The target was anthranilate 1,2-dioxygenase from Photorhabdus.

Target sequence: MNRTPEFRELTLDVQWLYTLYNEFLDEGNIEQWPNFFVKDSHYRITSRENFDQNFPLSFVLCDGQKMIKDRAIALQKTVMYRRRSQCRIVSGVRLISIDDVNVYGIKACSSFAIYESLYGESSKLLVCGRSHDVIVQDDDILKFKDRVCIIDTNVIPDSMVFPI

Starting antibody Fv, numbered sequentially along each chain (H: heavy, L: light, target residues unprefixed): VH: EVQLQQSGAELVKPGASVKLSCKASGYTFTNYFMHWVKQRPGRGLEWIGRIQPAFNYVKYNEKFKSKATLTVDKPSSTAYMQLSSLTSEDSAVYYCARGHGPVEPKRDYWGQGTTLTVSS VL: QAVVTQESALTTSPGETVTLTCRSSTGAVKTSNSVNWVQEKPDHLFTGLIGGSGERYPGVPARFSGSLIGNKAALTITGAQTEDEAIYFCALSRLLLKVFGGGTKLTVL

The predicted pose of the binder on its target:
């Protein structure tokens, strides 16, 4: 049973990781995005269908922190004509397992929704879905070792530019 | 530049309480844990605990759970440690230290230390 | 409850390689991402050296490296210099709870 004080405190630490991660992305601090991942990490955005059937197809696949850094550099160089704001809402954070945290990590999942507001327009839902994450300790903080973002729609947004 | 400025030396009597402060500047206070560390001569370092300032979420070394209370004041970017029921074993230098986070540069930062002397 | 044990003192000479170790009472140190190394110089001057995965922090000389050796964490100074005379602490973490070792006094003669 994962109702111990240790489990509850770890859940709060995991929620802190998601809070920081989303604040940095919402504020446009893309340069810092790779620092939420360990060197031997994996980041993936895929559809519900691909995930449920174990298909390897992905809208975005970064194998290793180096590829995450390359994506961050590319995103920083992308010129967006319209000013915009994004708001990432994450909820339902729950720990699936807390096997040896220093070796296997913490398996967690969350629900997310990302809203985008173009200058002069109303806020609109950009994407929503679930994340399945493996989180490990590195130095004083928790970081992603594996992050799989599963989008609930089969209709790909015109631009899947920004990280989830 | 990141700076941690700790309060000055304290001389207190056994049985009293003291509240030590650590004023942070040069970074977003709520994005990083603040750690507290005890140093006695010949005894190395002892980690007391850490606080997450955004939510006042604290983890303590079990040894210090009944001795130390960690708090913050967000508007002043100041961390506090209250030590209660002081004894001579509490005489030490106490440091605040900002841990690492995702924001570059990846460094720890330490305060200058506060000397606490408990004497009768 | 964990006790972290380091050598109390080591002596080396300029140009030599010296290795400091850090052992946990609760078992083998199996990953470097839970290990930190900190240097204390006179007048309580603390500087972080090595973080997770054995990475040197910015500005730390290349002669410092972190690793795992057997069941222990290790800090190696390859080509020690006189300014490396200091006290070196390791810290081991689990679930973001931290335990420091007693420190190793390194003398460079």
């Amino acid at each position: 049973m994962n109702r111990t004080p240790e489990f509850r405190e770890l859940t709060l630490d995991v929620q802190w990781l998601y809070t920081l991660y989303n604040e940095f992305l919402d504020e446009g601090n893309i340069e810092q995005w790779p620092n939420f991942f360990v060197k031997d990490s994996h980041y993936r955005i895929t559809s519900r269908e691909n995930f449920d059937q174990n298909f390897p197809l992905s809208f975005v696949l970064c194998d290793g922190q180096k590829m995450i850094k390359d994506r961050a550099i590319a995103l920083q160089k992308t010129v967006m004509y319209r000013r915009r704001s994004q708001c990432r809402i994450v909820s339902g954070v729950r720990l699936i397992s807390i096997d040896d945290v220093n070796v296997y990590g913490i398996k967690a999942c969350s629900s997310f929704a990302i809203y985008e507001s173009l200058y002069g327009e109303s806020s609109k839902l950009l994407v929503c879905g679930r994340s399945h994450d493996v989180i490990v300790q590195d130095d004083d903080i928790l970081k992603f070792k594996d992050r799989v973002c599963i989008i609930d729609t089969n209709v790909i947004p015109d631009s899947m530019v920004f990280p989830i | 530049e990141v700076q941690l400025q700790q309060s000055g030396a304290e001389l207190v009597k056994p049985g009293a309480s003291v509240k030590l402060s650590c004023k942070a500047s040069g970074y977003t206070f709520t994005n990083y844990f603040m750690h507290w560390v005890k140093q006695r001569p010949g005894r190395g370092l002892e980690w007391i605990g850490r606080i997450q300032p955004a939510f006042n979420y604290v983890k303590y070394n079990e040894k210090f759970k009944s001795k130390a209370t960690l708090t913050v004041d967000k508007p002043s970017s100041t961390a506090y440690m209250q030590l209660s029921s002081l004894t001579s074993e509490d005489s030490a230098v106490y440091y605040c230290a900002r841990g690492h986070g995702p924001v570059e540069p990846k460094r720890d930062y330490w305060g200058q230390g506060t000397t606490l002397t408990v004497s009768s | 409850q964990a006790v972290v044990t380091q050598e109390s003192a080591l002596t080396t000479s300029p140009g030599e390689t010296v290795t400091l170790t850090c052992r946990s009472s609760t078992g083998a140190v199996k990953t470097s991402n839970s290990v930190n190394w900190v240097q204390e110089k006179p007048d309580h001057l603390f500087t972080g050296l090595i973080g997770g995965s054995g990475e040197r922090y910015p500005g730390v000389p290349a002669r410092f490296s972190g690793s795992l050796i057997g069941n222990k964490a290790a800090l190696t100074i390859t080509g020690a210099q006189t300014e490396d005379e200091a006290i070196y602490f390791c810290a081991l973490s689990r679930l973001l709870l931290k335990v420091f070792g007693g420190g190793t006094k390194l003398t460079v003669l």

All the complexes were modeled, so every structure and binding outcome here is a prediction rather than a measurement.

## Variant 1: H:Pro102 and H:Val103

With glutamine in place of H:Pro102 and isoleucine in place of H:Val103, the binder was predicted to hold the target about as tightly as the starting design. The glutamine kept the backbone hydrogen bond to Asn35 and the contact with Phe36, traded packing against Asn35 for Ile141, and hydrogen bonded to the Leu142 backbone. The isoleucine rested on Phe24, as valine had. The new bond brought no clear net benefit, and neither change was kept.

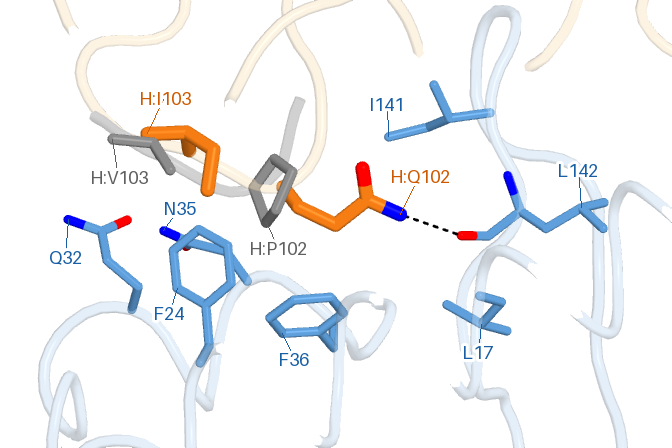
Glutamine in place of H:Pro102 and isoleucine in place of H:Val103, with old side chains gray, new ones orange, and target residues including Phe24, Phe36 and Leu142 blue. Here and below, any dashes link polar atoms that lie close in one sampled model; the text follows the consensus of the predictions, so the two can differ.

## Variant 2: L:Ser34 and L:Leu96

Upon putting alanine in place of L:Ser34 and tyrosine in place of L:Leu96, the complex was predicted to form far less readily. The serine had only grazed Asn102, but the leucine had nestled among Asp13, Gln137, Asp140, Ile141 and Leu142. Tyrosine may have been too bulky for that spot, although the variant gave no reliable pose to check this against. The starting design stayed.

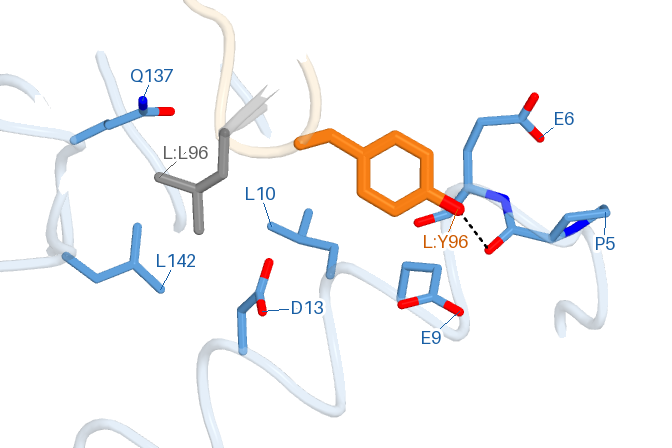
Tyrosine in place of L:Leu96, shown with the target's Asp13, Gln137 and Leu142.

## Variant 3: H:Phe33 and L:Arg94

Against the starting design, leucine in place of H:Phe33 with isoleucine in place of L:Arg94 won on predicted binding. Where phenylalanine had only brushed Asp140, leucine packed against both Asp140 and Trp16. The arginine had made only glancing contacts, and the isoleucine made no lasting ones.

Elsewhere, H:Lys59 reached Glu9, L:Ser34 took over from L:Asn33 in bonding to the Asp139 backbone, and L:Glu55 lost its salt bridge to Lys39. The gain may therefore have reflected a broader resettling of the interface. Both changes were carried forward.

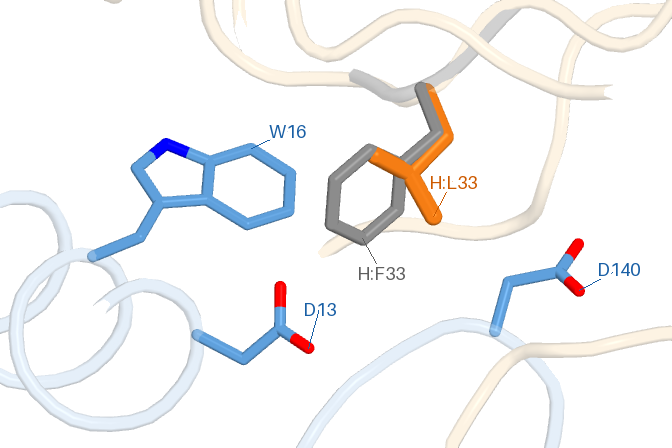
Leucine in place of H:Phe33, shown with the target's Asp13, Trp16 and Asp140.

## Variant 4: H:Ala54 and H:Phe55

The variant with serine in place of H:Ala54 and leucine in place of H:Phe55 underperformed the best design so far in predicted binding. Serine, like alanine, hardly met the target. Leucine kept the phenylalanine's contacts with Trp16 and Thr19 and added Leu20, while H:Leu33 lost Trp16. An aromatic ring may suit this helical surface better, but the two changes were not tested separately. Both were dropped.

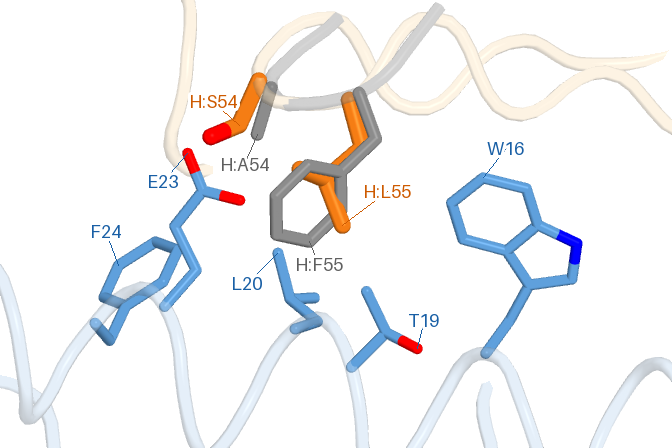
Serine in place of H:Ala54 and leucine in place of H:Phe55 near the target's Trp16, Thr19 and Leu20, with the old binder overlaid on the new pose.

## Variant 5: H:Tyr57 and H:Pro102

With lysine in place of H:Tyr57 and leucine in place of H:Pro102, the binder was expected to hold the target more loosely. The lysine exchanged tyrosine's packing against Glu9 and Leu12 for a salt bridge to Asp13 and contact with Trp16. The leucine added packing against Asn35 and Ile141 but lost the backbone hydrogen bond to Asn35. H:Asn31 also came away from Leu20 and Phe24, so the losses perhaps outweighed the gains. Neither change was kept.

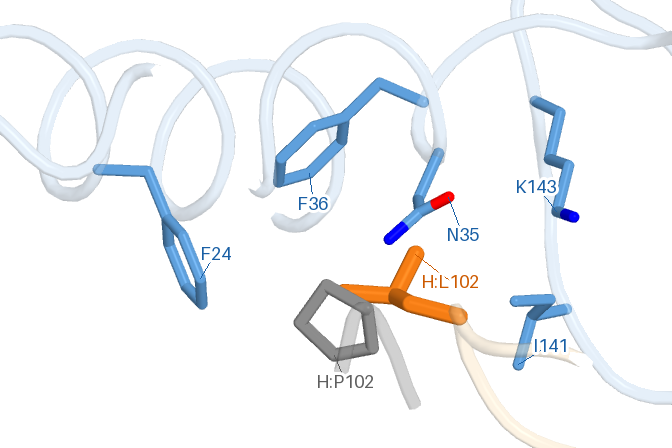
Leucine in place of H:Pro102, shown with the target's Phe24, Asn35, Phe36 and Ile141.

## Variant 6: H:Ala54 and H:Val103

With tyrosine in place of both H:Ala54 and H:Val103, the complex was predicted to form less readily. H:Tyr54 lay against Trp16, Thr19 and Glu23, whereas H:Tyr103 gave up valine's contact with Phe24 for Gln32. L:Ser34 also lost its hydrogen bond to Asp139. Losing that bond and the hydrophobic Phe24 contact may have cost more than the added packing returned, and the variant was set aside.

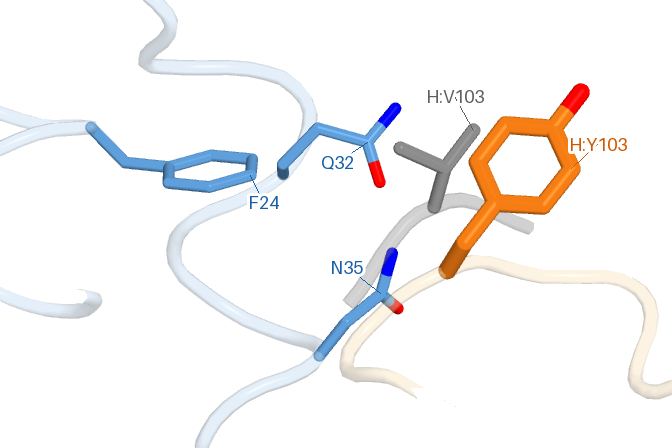
Tyrosine in place of H:Val103, shown with the target's Phe24, Gln32 and Asn35.

## Variant 7: H:Pro102 and L:Lys98

Against the best design so far, phenylalanine in place of H:Pro102 with arginine in place of L:Lys98 lost on computed binding. The ring packed against Leu20, Asn35, Phe36 and Ile141, and arginine added a salt bridge with Asp139 to the existing one with Asp140. Those contacts looked favorable and did not explain the result. The cost may have come from position H:102 leaving Phe24, H:Asn31 leaving Leu20 and Phe24, and H:Leu33 leaving Trp16. Both changes were discarded.

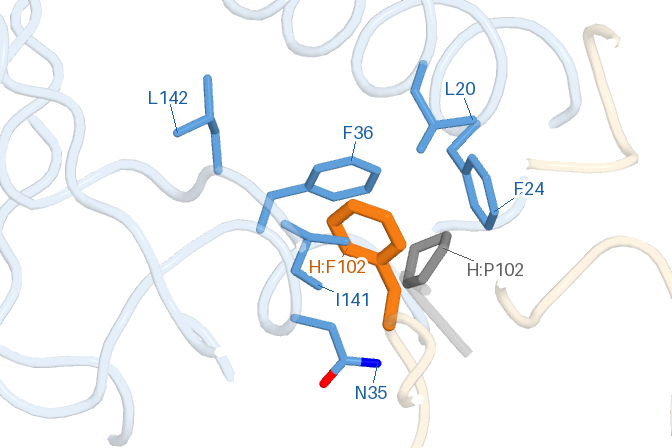
Phenylalanine in place of H:Pro102, shown with the target's Leu20, Asn35, Phe36 and Ile141.

## Variant 8: H:Gly101, L:Ser34 and L:Ser53

The variant with alanine in place of H:Gly101, proline in place of L:Ser34 and methionine in place of L:Ser53 fell far short of the best design so far in modeled binding. Alanine only skimmed Ile141, as glycine had. L:Ser34 had hydrogen bonded to the Asp139 backbone and L:Ser53 to Asp138, but their replacements merely leaned on Gln137 and Asp138. Neither new side chain can donate a hydrogen bond, which probably mattered beside this acidic turn. None of the changes was kept.

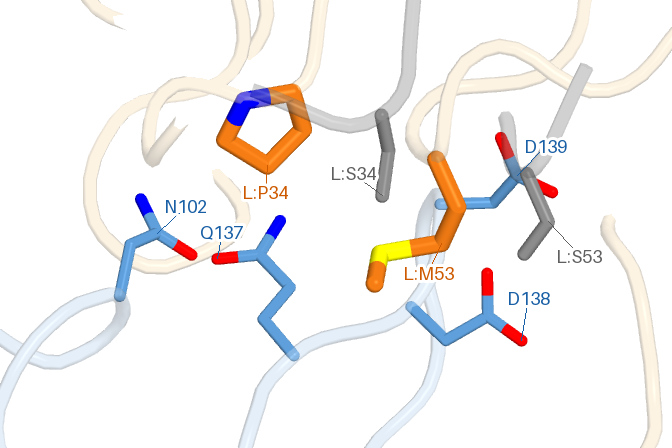
Proline in place of L:Ser34 and methionine in place of L:Ser53, shown with the target's Gln137, Asp138 and Asp139.

## Variant 9: H:Gln52, H:Val103 and L:Gly52

With leucine in place of H:Gln52, isoleucine in place of H:Val103 and leucine in place of L:Gly52, the binder was predicted to bind far more loosely. No dependable pose emerged. Previously, the glutamine had touched Trp16, the valine had touched Phe24, and the glycine backbone had hydrogen bonded to Asp139. Since the same isoleucine was tolerated in variant 1, the leucines were the likelier cause, perhaps through crowding where glycine had been. The variant was dropped.

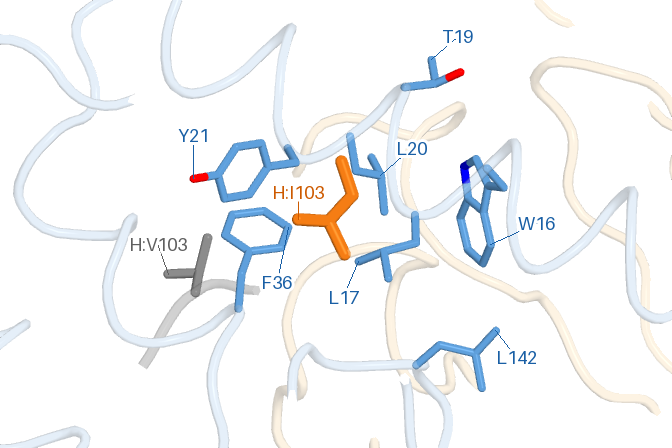
Isoleucine in place of H:Val103, with the variant overlaid on the earlier design's pose and the target's Trp16, Leu20 and Phe36 among the residues drawn.

## Variant 10: H:Phe55 and L:Leu96

Upon putting serine in place of H:Phe55 and alanine in place of L:Leu96, the complex was expected to form much less readily. The phenylalanine had covered Trp16 and Thr19, and the leucine had sat against Asp13 and Gln137. Shrinking both plausibly removed too much packing surface, though the binder could not be placed with confidence. Neither change went forward.

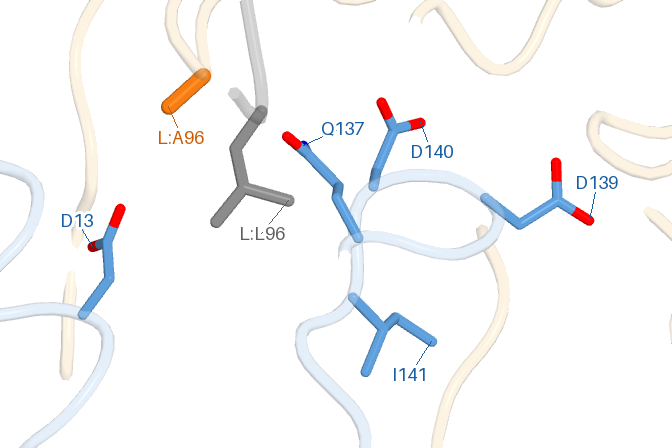
Alanine in place of L:Leu96, shown with the target's Asp13, Gln137 and Asp140.

## Variant 11: H:Tyr32 and L:Leu95

Against the best design so far, phenylalanine in place of H:Tyr32 with alanine in place of L:Leu95 lost on predicted binding. The tyrosine had scarcely reached Trp16, and phenylalanine found no stable contact. The leucine had packed against Val101, whereas alanine only grazed Asn102. That missing hydrophobic contact seemed the simpler explanation, and both changes were left behind.

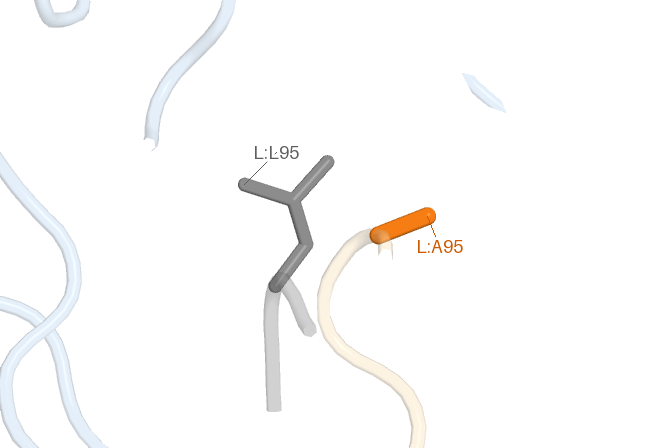
Alanine in place of L:Leu95, with the old binder overlaid on the new pose and no target residue close enough to draw.

## Variant 12: H:Lys59 and H:Val103

The variant with serine in place of both H:Lys59 and H:Val103 greatly underperformed the best design so far in computed binding. The lysine had touched Glu9 and formed a salt bridge with Asp13, while the valine had rested on Phe24. Serine offers neither the charge nor the nonpolar surface, so both anchors were presumably weakened, but the pose was too uncertain to tell. The changes were not kept.

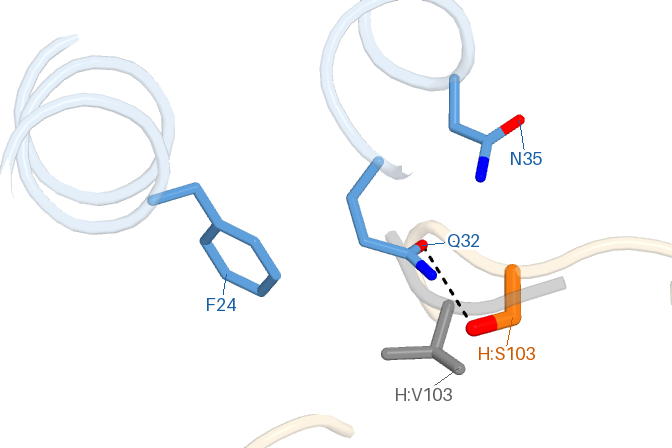
Serine in place of H:Val103, shown with the target's Phe24, Gln32 and Asn35.

## Variant 13: H:Asn31, H:His100 and H:Pro102

With tryptophan in place of H:Asn31, proline in place of H:His100 and tyrosine in place of H:Pro102, the binder was predicted to bind more tightly. Tryptophan kept the Phe24 contact and exchanged Leu20 for Gln32. H:Pro100 lost histidine's backbone hydrogen bond to Asp140 but lay along Asp139, Asp140 and Ile141.

H:Tyr102 left Phe24 and settled among Leu17, Leu20, Asn35, Phe36, Ile141 and Lys143, keeping the backbone bond to Asn35 and hydrogen bonding to the Leu142 backbone. It seemed to combine phenylalanine's packing in variant 7 with glutamine's hydrogen bond in variant 1, although no variant isolated its effect. All three changes were carried forward.

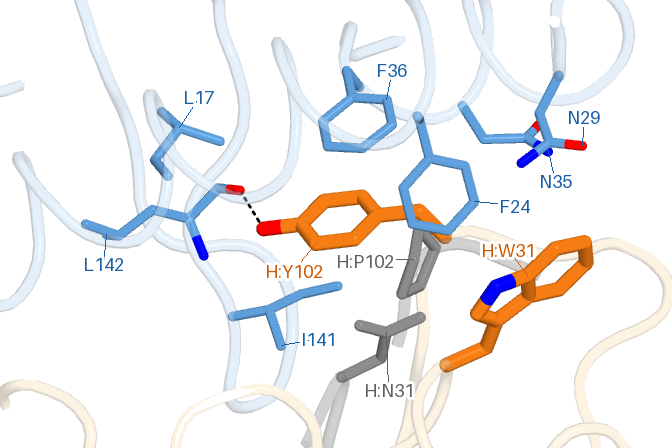
Tyrosine in place of H:Pro102 and tryptophan in place of H:Asn31, shown with the target's Leu17, Phe24, Phe36 and Leu142.

## Variant 14: H:Ala54 and L:Leu97

Upon putting lysine in place of both H:Ala54 and L:Leu97, the complex was predicted to form more readily. Neither old residue had held a steady contact. H:Lys54 ran along Leu20 and Glu23 to form a salt bridge with Glu27, and L:Lys97 paired with Glu9. Matching these acidic residues probably helped, and the serine and tyrosine tried earlier at H:54 had offered no such charge. Both changes were kept.

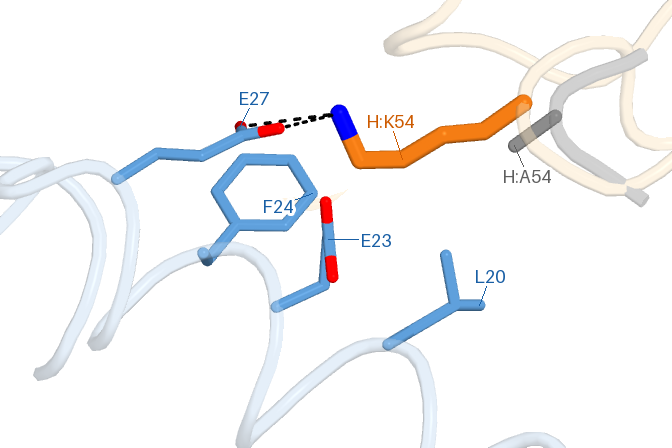
Lysine in place of H:Ala54, shown with the target's Leu20, Glu23 and Glu27.

## What the predictions favored

Variant 14 was the best design overall, combining the changes from variants 3, 13 and 14. It had a confidently modeled interface and far better predicted binding than the starting design.

Final sequences: VH: EVQLQQSGAELVKPGASVKLSCKASGYTFTWYLMHWVKQRPGRGLEWIGRIQPKFNYVKYNEKFKSKATLTVDKPSSTAYMQLSSLTSEDSAVYYCARGPGYVEPKRDYWGQGTTLTVSS VL: QAVVTQESALTTSPGETVTLTCRSSTGAVKTSNSVNWVQEKPDHLFTGLIGGSGERYPGVPARFSGSLIGNKAALTITGAQTEDEAIYFCALSILLKKVFGGGTKLTVL

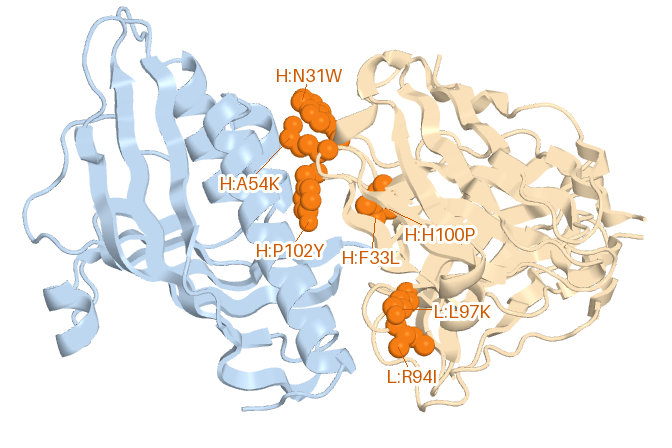
The whole final complex, with the target pale blue, the binder pale orange, and side chains that differ from the start as orange spheres.

Because changes always came in groups, the preference at any one position remained an inference. The predictions favored aromatic side chains on the target's hydrophobic surfaces: H:Phe55 on Trp16 and Leu20, H:Trp31 on Phe24, and H:Tyr102 among Leu17, Phe36 and Ile141, with its hydroxyl reaching the Leu142 backbone. Medium-sized nonpolar residues suited H:33, H:100 and L:96, around Asp140 and Ile141.

Near the target's acidic residues, they favored positive charges and hydrogen bond donors. Lysines at H:54, H:59, H:106, L:97 and L:98 together engaged Glu9, Asp13, Glu27, Asp138 and Asp140, while H:His35 bonded to Asp140 and L:Asn36 to Asp139.

The predictions went against variants that enlarged or shrank L:Leu96, trimmed H:Phe55 or L:Leu95, neutralized H:Lys59, or replaced the light chain's serines and glycine beside Asp138 and Asp139 with nonpolar residues. Extra contact alone was not enough: variants with leucine or phenylalanine at H:102 fared worse, and the favored design paired packing there with a hydrogen bond.